# Fitting an antibody to ATP synthase subunit delta

The antibody Fv in this series covers a mostly helical surface of ATP synthase F1 subunit delta from Verrucomicrobiota, where charged and nonpolar side chains mingle beside a loop. All structures and binding effects described here are computed predictions, and none has been measured.

Target sequence: MKISREARRAAREMYRLSLVDGRLDTARVKDISDRLVSEKPRSFLEILKEYTRLVRLELANRHAVIESALALSEDESNRILADLKTRFGNDITAEFRVQPGLLAGIRIKVGSDVWDGSVRNRLNTLSQQL

Starting antibody: VH: QVQLQESGPGLVKPSETLSLTCTVSGFSEISFGSHWVRQAPGKGLEWLGVIFDDLSTYYNTPFTSRLTISVDTSKNQFSLKLSSVTAADTAVYYCARSFIFYFAHWGQGTLVTVSS VL: EIVLTQSPDFQSVTPKEKVTITCRASQSVGYFLHWYQQKPDQSPKLLIKHATYLASGIPSRFSGSGSGTDFTLTINSLEAEDAATYYCQQSFGLPYTFGQGTKLEIK

A model of the two together, with the target as the first chain:
């Protein structure tokens, strides 16, 4: 079902209320979701669907997936994690995967942001930006 | 652009039923409830009750036996009936619509005087 | 029923000064606490929603803080047009309730 403009607006405001100092507060997410379900405003299922999508996107922004054709050394992994923590905060988590099908390079995904390309240049650029 | 307007008699005799209607126009937002609030002259705001989109109601405790809130969705209207009124029910009556649990839109208010 | 107690009941203030109004709830209302401004013969107008969020069109001199039981409305540099009565309102639970109001006058 297509989500109406009004339901999308409600979900965005609920999402903003779920943030404390720019981070999701899981207790607020639960409180707001419970209130929505108990009060059942018009289109509350559409609102809840969109709200859930926004929450999922924010949780994904706190998790990095690093893919490389070959396993990274411990030093390389620690340096990448340190750079990610500098850019995104100390609460970011990282998952390192070996992806043999990847063209000779490294791919880093945090939420919708993707860094991909030649290995040495992309690593250096990311480290300098962080 | 959501606008609310109260309408109904400004004078009601004691023991009779106070009846008001709120017309909602310029509609652009989802409502989290349709509410009635009143304010006696020189006094503070008093919440009376709410009707939700599923037509369930909740009335403030002093009014549970006398208050009825209803809705006519075909006309974008909701209504208040308060039975057995006394001089203590003299107040400005506001309709309001909530959005994410706060009163986003208020009517301009209508004074209802209960007098012989 | 959740009782909201505002302080002060009344305050006379000089323009450009900072004004602080408090609202205390008889039990925790989390962040479901809202502030309204009401000028004489007018309906209430939303100022602050959910304790800290400025409503659309409200000047940035208004701000809100607090959570749980203790909440504050601040007017950072009072203007003559801010003479009004201010109410807090909780929506944590039914019945919804209002504070008794705080009247501000300009000296």
């Amino acid at each position: 079902m297509k989500i109406s403009r009004e339901a999308r607006r409600a979900a965005r405001e609920m999402y903003r209320l779920s943030l404390v100092d720019g981070r999701l507060d899981t207790a607020r997410v639960k409180d707001i979701s419970d209130r929505l379900v108990s009060e059942k405003p018009r289109s509350f299922l559409e609102i809840l669907k969109e709200y859930t999508r926004l929450v999922r996107l924010e949780l994904a922004n706190r998790h990095a997936v690093i893919e490389s054709a070959l396993a990274l050394s411990e030093d390389e992994s620690n340096r990448i994690l340190a750079d990610l923590k500098t850019r995104f905060g100390n609460d970011i988590t990282a998952e390192f995967r070996v992806q043999p099908g990847l063209l000779a390079g490294i791919r880093i995904k945090v939420g919708s942001d993707v860094w991909d390309g030649s290995v040495r240049n992309r690593l250096n650029t990311l480290s300098q930006q962080l | 652009q959501v606008q609310l307007q109260e309408s109904g008699p400004g004078l009601v005799k004691p023991s009779e039923t106070l009846s008001l209607t709120c017309t909602v126009s310029g509609f652009s937002e989802i409502s989290f409830g349709s509410h009635w609030v009143r304010q006696a002259p020189g006094k503070g705001l008093e919440w009376l009750g709410v009707i939700f989109d599923d037509l369930s109601t909740y009335y403030n405790t002093p009014f549970t036996s006398r208050l009825t809130i209803s809705v006519d969705t075909s006309k974008n209207q909701f209504s208040l009936k308060l039975s057995s009124v006394t001089a203590a029910d003299t107040a400005v009556y506001y309709c309001a619509r909530s959005f994410i649990f706060y009163f986003a839109h208020w009517g301009q208010g209508t004074l209802v005087t209960v007098s012989s | 029923e959740i009782v909201l107690t505002q302080s002060p009941d009344f305050q006379s203030v000089t323009p450009k000064e900072k004004v602080t109004i408090t609202c205390r709830a008889s039990q925790s209302v989390g962040y479901f606490l809202h502030w309204y401004q009401q000028k004489p013969d007018q309906s209430p107008k939303l100022l602050i929603k959910h304790a800290t969020y400025l409503a659309s069109g409200i000047p940035s001199r208004f701000s809100g803080s607090g959570s749980g039981t203790d909440f504050t409305l601040t007017i950072n540099s009072l203007e003559a047009e801010d003479a009004a009565t201010y109410y807090c309102q909780q929506s944590f639970g039914l019945p919804y309730t209002f504070g008794q109001g705080t009247k501000l006058e300009i000296k």

Numbering is sequential along each chain. Antibody residues are marked heavy or light, and unmarked residues belong to the target. Each step modifies the reference, the best design so far, and is compared with it.

## Step 1

Problem: Heavy F101 in CDR-H3 rests against R35 and E39, while light K49 in the framework forms a salt bridge with E13. What does heavy F101Y + light K49H do?

Solution: The pair is predicted to be helpful and enters the reference. The tyrosine adds a hydrogen bond to the L36 backbone, while the histidine only grazes the target. E13 loses both the salt bridge and a hydrogen bond from heavy Y102. Neither substitution can be credited alone.

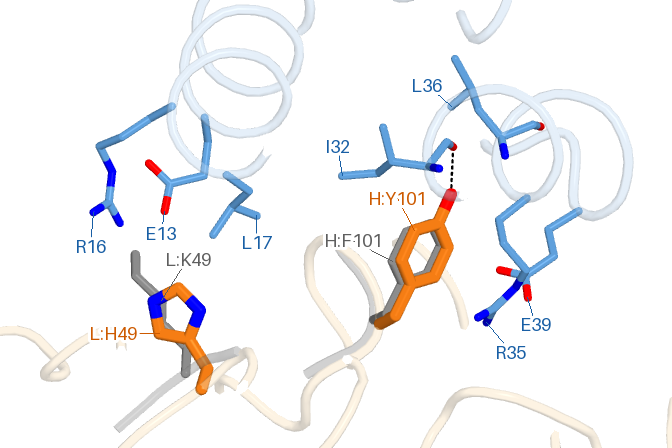
Heavy F101Y + light K49H near E13, R35, L36 and E39, with old side chains gray, new ones orange and target residues blue. The close-ups each come from a single predicted structure, whose polar contacts are dashed; some don't hold up in repeat predictions, and the text doesn't count them.

## Step 2

Problem: In CDR-H2, heavy F52 brushes E39 and heavy D53 hydrogen-bonds to the R42 backbone. How does heavy F52H + heavy D53E fare?

Solution: It is predicted to be harmless but no better, so the reference stays. The histidine still only brushes E39, and the glutamate lies against R42 without that bond. New contacts elsewhere may compensate.

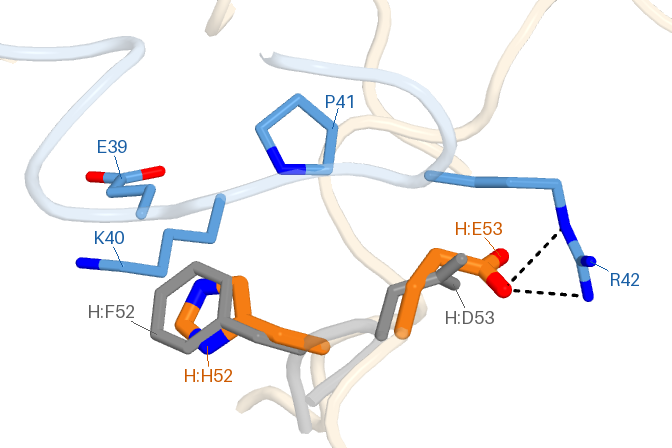
Heavy F52H + heavy D53E beside E39, K40, P41 and R42.

## Step 3

Problem: Light Y31 in CDR-L1 leans on R28. What follows from light Y31D?

Solution: This substitution is predicted to be very harmful and is dropped. Aspartate forms a salt bridge with R28, but heavy I100 loses contact with A10, E13 and L17. A charge pair apparently cannot replace the ring's packing.

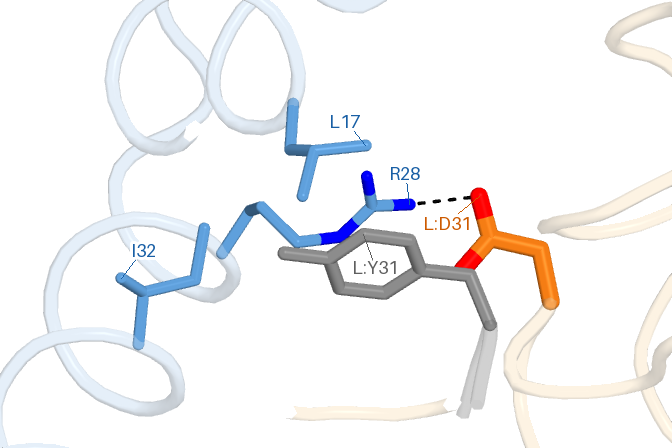
Light Y31D with L17, R28 and I32.

## Step 4

Problem: Heavy Y101 touches R35 and E39 and bonds to the L36 backbone. What about heavy Y101E?

Solution: Predicted to be harmful, it is set aside. Glutamate pairs with R35 but sits close to E39, and repulsion between like charges may outweigh the bridge.

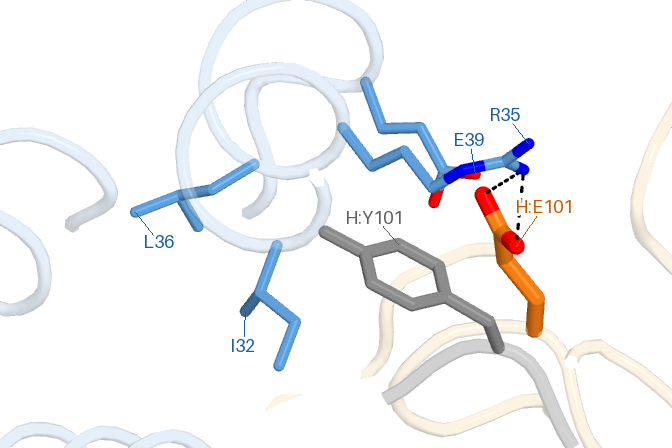
Heavy Y101E among I32, R35, L36 and E39.

## Step 5

Problem: Heavy I30 in CDR-H1 contacts E6, A7, R42 and I47. Light Y53 in CDR-L2 covers R16 and L17, hydrogen-bonding to R28 and the backbones of R16 and L19. What comes of heavy I30W + light Y53L?

Solution: Together they are predicted to be very harmful, and neither is kept. The variant cannot be reliably placed on the target, so contacts cannot explain the result.

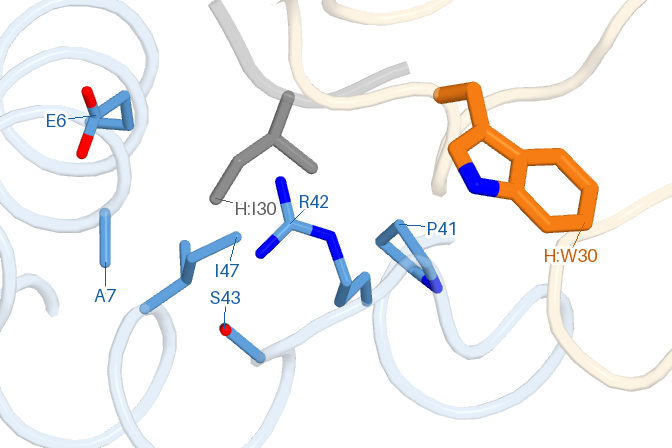
Heavy I30W, laid onto the reference's pose, near E6, A7, R42 and I47.

## Step 6

Problem: Light Y31 sits against R28. What happens when light Y31F removes its hydroxyl?

Solution: The change is predicted to be helpful and is carried forward. The ring now meets L17 and I32 as well as R28, although hydrogen bonds to the R16 and R42 backbones disappear elsewhere. A wholly nonpolar ring probably suits this hydrophobic patch better.

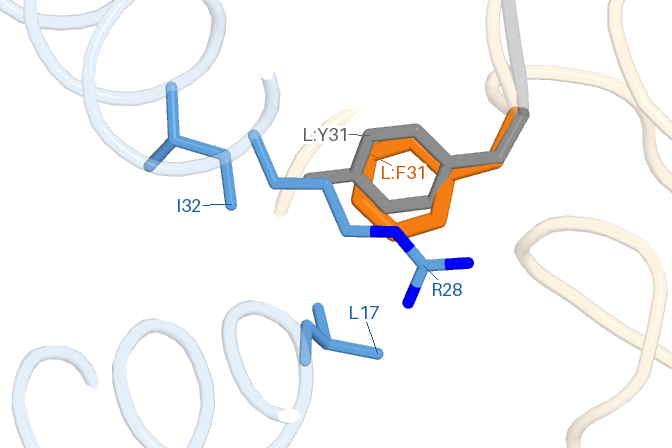
Light Y31F beside L17, R28 and I32.

## Step 7

Problem: Heavy F32 in CDR-H1 nestles among A10, L36 and P41. How does heavy F32M compare?

Solution: Methionine is predicted to be harmful, so phenylalanine stays. Of those partners only P41 remains, suggesting that a slender, flexible chain cannot fill the ring's space.

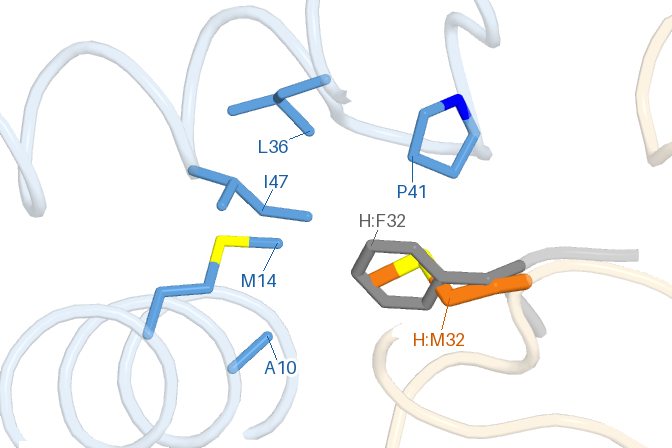
Heavy F32M with A10, L36 and P41.

## Step 8

Problem: Heavy F32 touches A10, L36 and P41, and light F31 touches L17, R28 and I32. What does heavy F32L + light F31W bring?

Solution: The combination is predicted to be very harmful and is discarded. Tryptophan keeps its site's contacts and adds a hydrogen bond to D31, while leucine loses A10 and L36. That lost packing may matter, but the two effects cannot be separated.

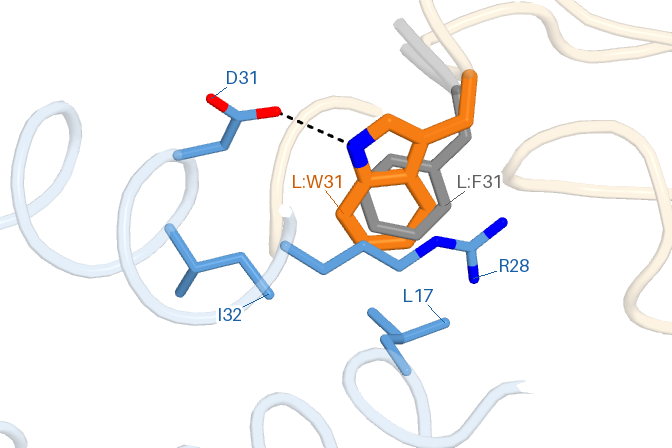
Light F31W near L17, R28, D31 and I32.

## Step 9

Problem: Heavy I100 in CDR-H3 lies against E13, M14 and L17, and light H50 in CDR-L2 also meets L17. How does heavy I100W + light H50F turn out?

Solution: The reference stands, as this pair is predicted to be very harmful. Phenylalanine retains L17, and tryptophan additionally reaches I32 and L36 and bonds to the A10 backbone. However, heavy I30, heavy F32 and heavy F52 lose contacts, so the added bulk may displace neighbouring loops.

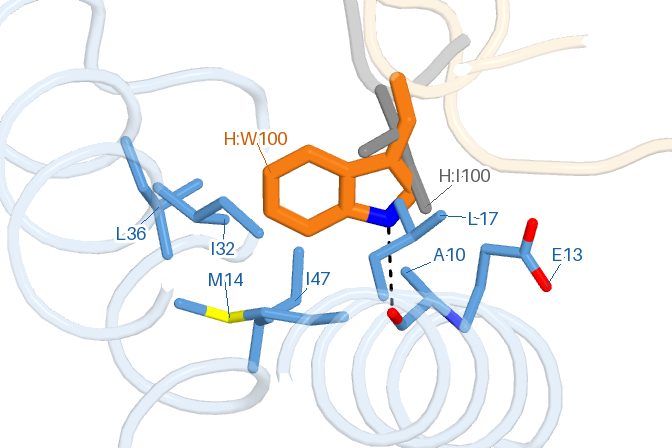
Heavy I100W among A10, E13, M14, L17, I32 and L36.

## Step 10

Problem: Light Y96 in CDR-L3 hydrogen-bonds to R35. What is the effect of light Y96W?

Solution: It is predicted to be harmless, with no clear gain, and is not adopted. Tryptophan only skims R35, while heavy D53 regains its bond to the R42 backbone. The tyrosine's bond seems dispensable.

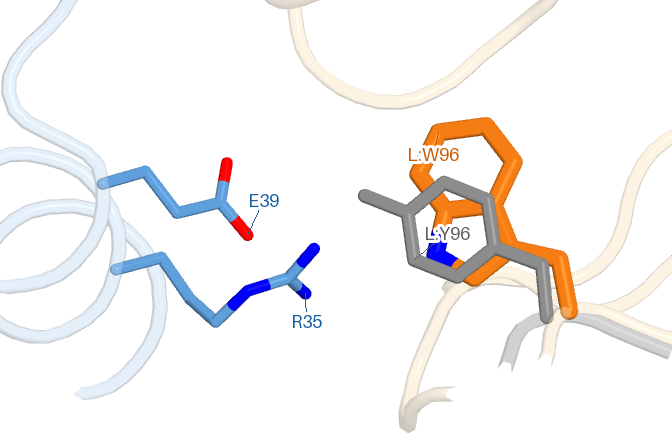
Light Y96W beside R35 and E39.

## Step 11

Problem: Heavy I30 fits against E6, A7, R42 and I47. What does heavy I30W do alone?

Solution: It is predicted to be harmful, and isoleucine stays. Tryptophan trades nonpolar I47 for polar S43, perhaps because it is too large to settle into the same spot.

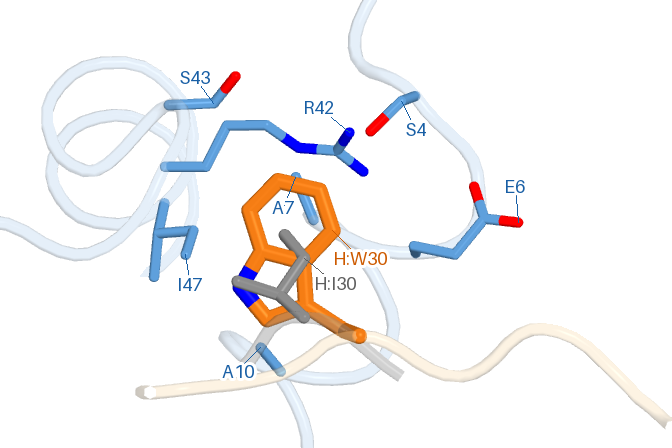
Heavy I30W with E6, A7, R42, S43 and I47.

## Step 12

Problem: Light F31 spans L17, R28 and I32. How does light F31L perform?

Solution: Leucine is predicted to be harmful and is not kept. It touches only R28, probably lacking the reach to cover L17 and I32.

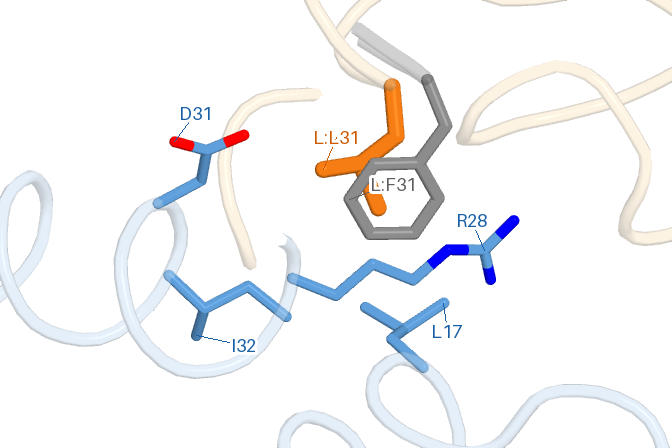
Light F31L near L17, R28 and I32.

## Step 13

Problem: Heavy Y101 lies along R35 and E39, bonded to the L36 backbone. What results from heavy Y101K?

Solution: The substitution is predicted to be harmful, leaving the reference unchanged. Lysine forms a salt bridge with E39 but loses the backbone bond. Since both charges fare poorly, this site appears to prefer a neutral ring.

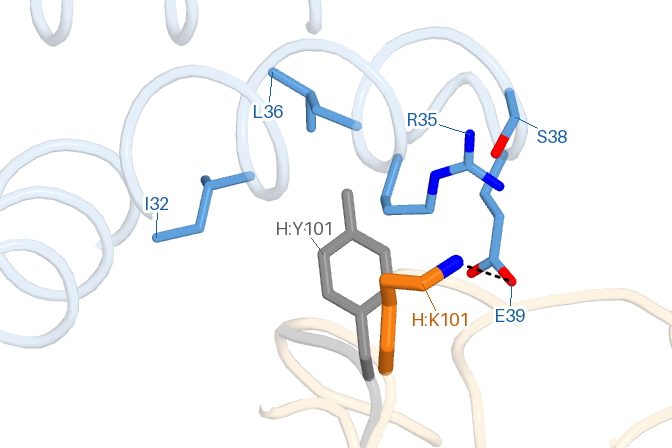
Heavy Y101K beside R35, L36 and E39.

## Step 14

Problem: Heavy Y101 contacts R35 and E39, with its hydroxyl bonded to the L36 backbone. What if heavy Y101F restores the starting residue?

Solution: The reversal is predicted to be helpful and gives a new reference. Phenylalanine presses against L36 as well as R35 and E39. The hydrogen bond may not have repaid the cost of taking a hydroxyl out of water.

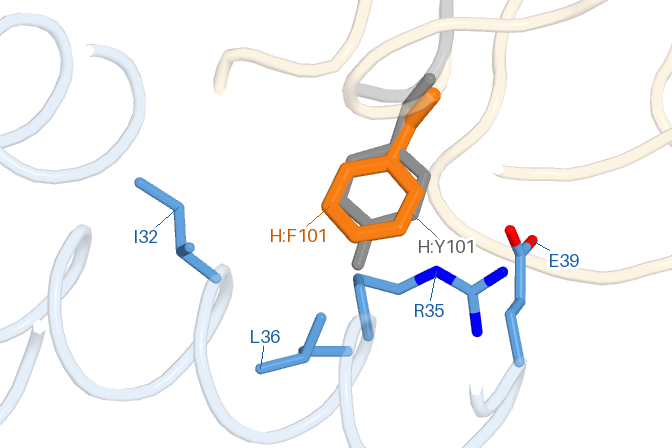
Heavy Y101F among I32, R35, L36 and E39.

## Step 15

Problem: Heavy F32 meets A10, L36 and P41, while light F31 meets L17, R28 and I32. Where does heavy F32N + light F31I lead?

Solution: The pair is predicted to be harmful and is left out. Asparagine keeps only P41 and isoleucine only R28. Lost packing at either site could be responsible.

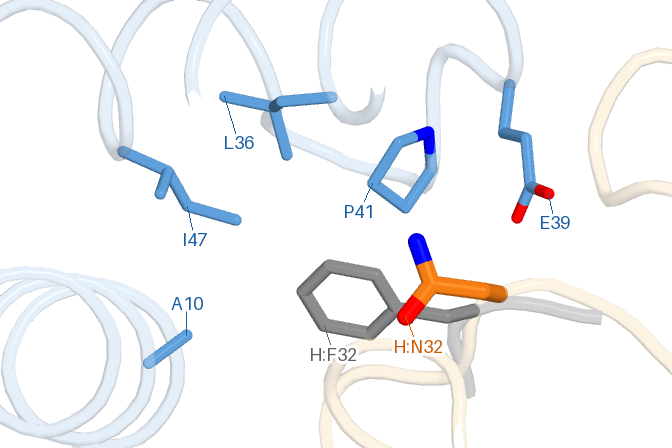
Heavy F32N near A10, L36 and P41.

## The resulting design

The best design overall: VH: QVQLQESGPGLVKPSETLSLTCTVSGFSEISFGSHWVRQAPGKGLEWLGVIFDDLSTYYNTPFTSRLTISVDTSKNQFSLKLSSVTAADTAVYYCARSFIFYFAHWGQGTLVTVSS VL: EIVLTQSPDFQSVTPKEKVTITCRASQSVGFFLHWYQQKPDQSPKLLIHHATYLASGIPSRFSGSGSGTDFTLTINSLEAEDAATYYCQQSFGLPYTFGQGTKLEIK

It differs from the start by light Y31F + light K49H and is predicted to be far better, with moderate confidence in the modelled interface. Light K49H is never tried alone, and its sparse contacts do not explain a benefit.

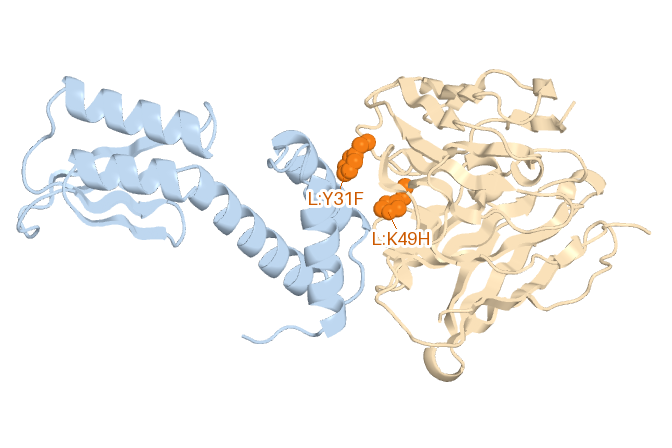
The final complex, with the target pale blue, the antibody pale orange and light Y31F + light K49H as orange spheres.

## What does this target want from a binder?

The predictions favor phenylalanine at three positions: heavy 32 against A10, L36 and P41, heavy 101 against R35, L36 and E39, and light 31 against L17, R28 and I32. They prefer isoleucine to tryptophan at heavy 30 and possibly at heavy 100, which changes only within a pair.

Around this core, the model has light Y53 hydrogen-bonding to R28, and the backbones of light S91 and light F92 holding R35. Heavy 52, heavy 53 and light 96 tolerate the similar residues tried.

The predictions disfavor replacing the central rings with smaller or flexible side chains, or with charged ones even when a salt bridge forms. Despite this surface's many charges, a close nonpolar fit appears to count for more than an extra polar bond.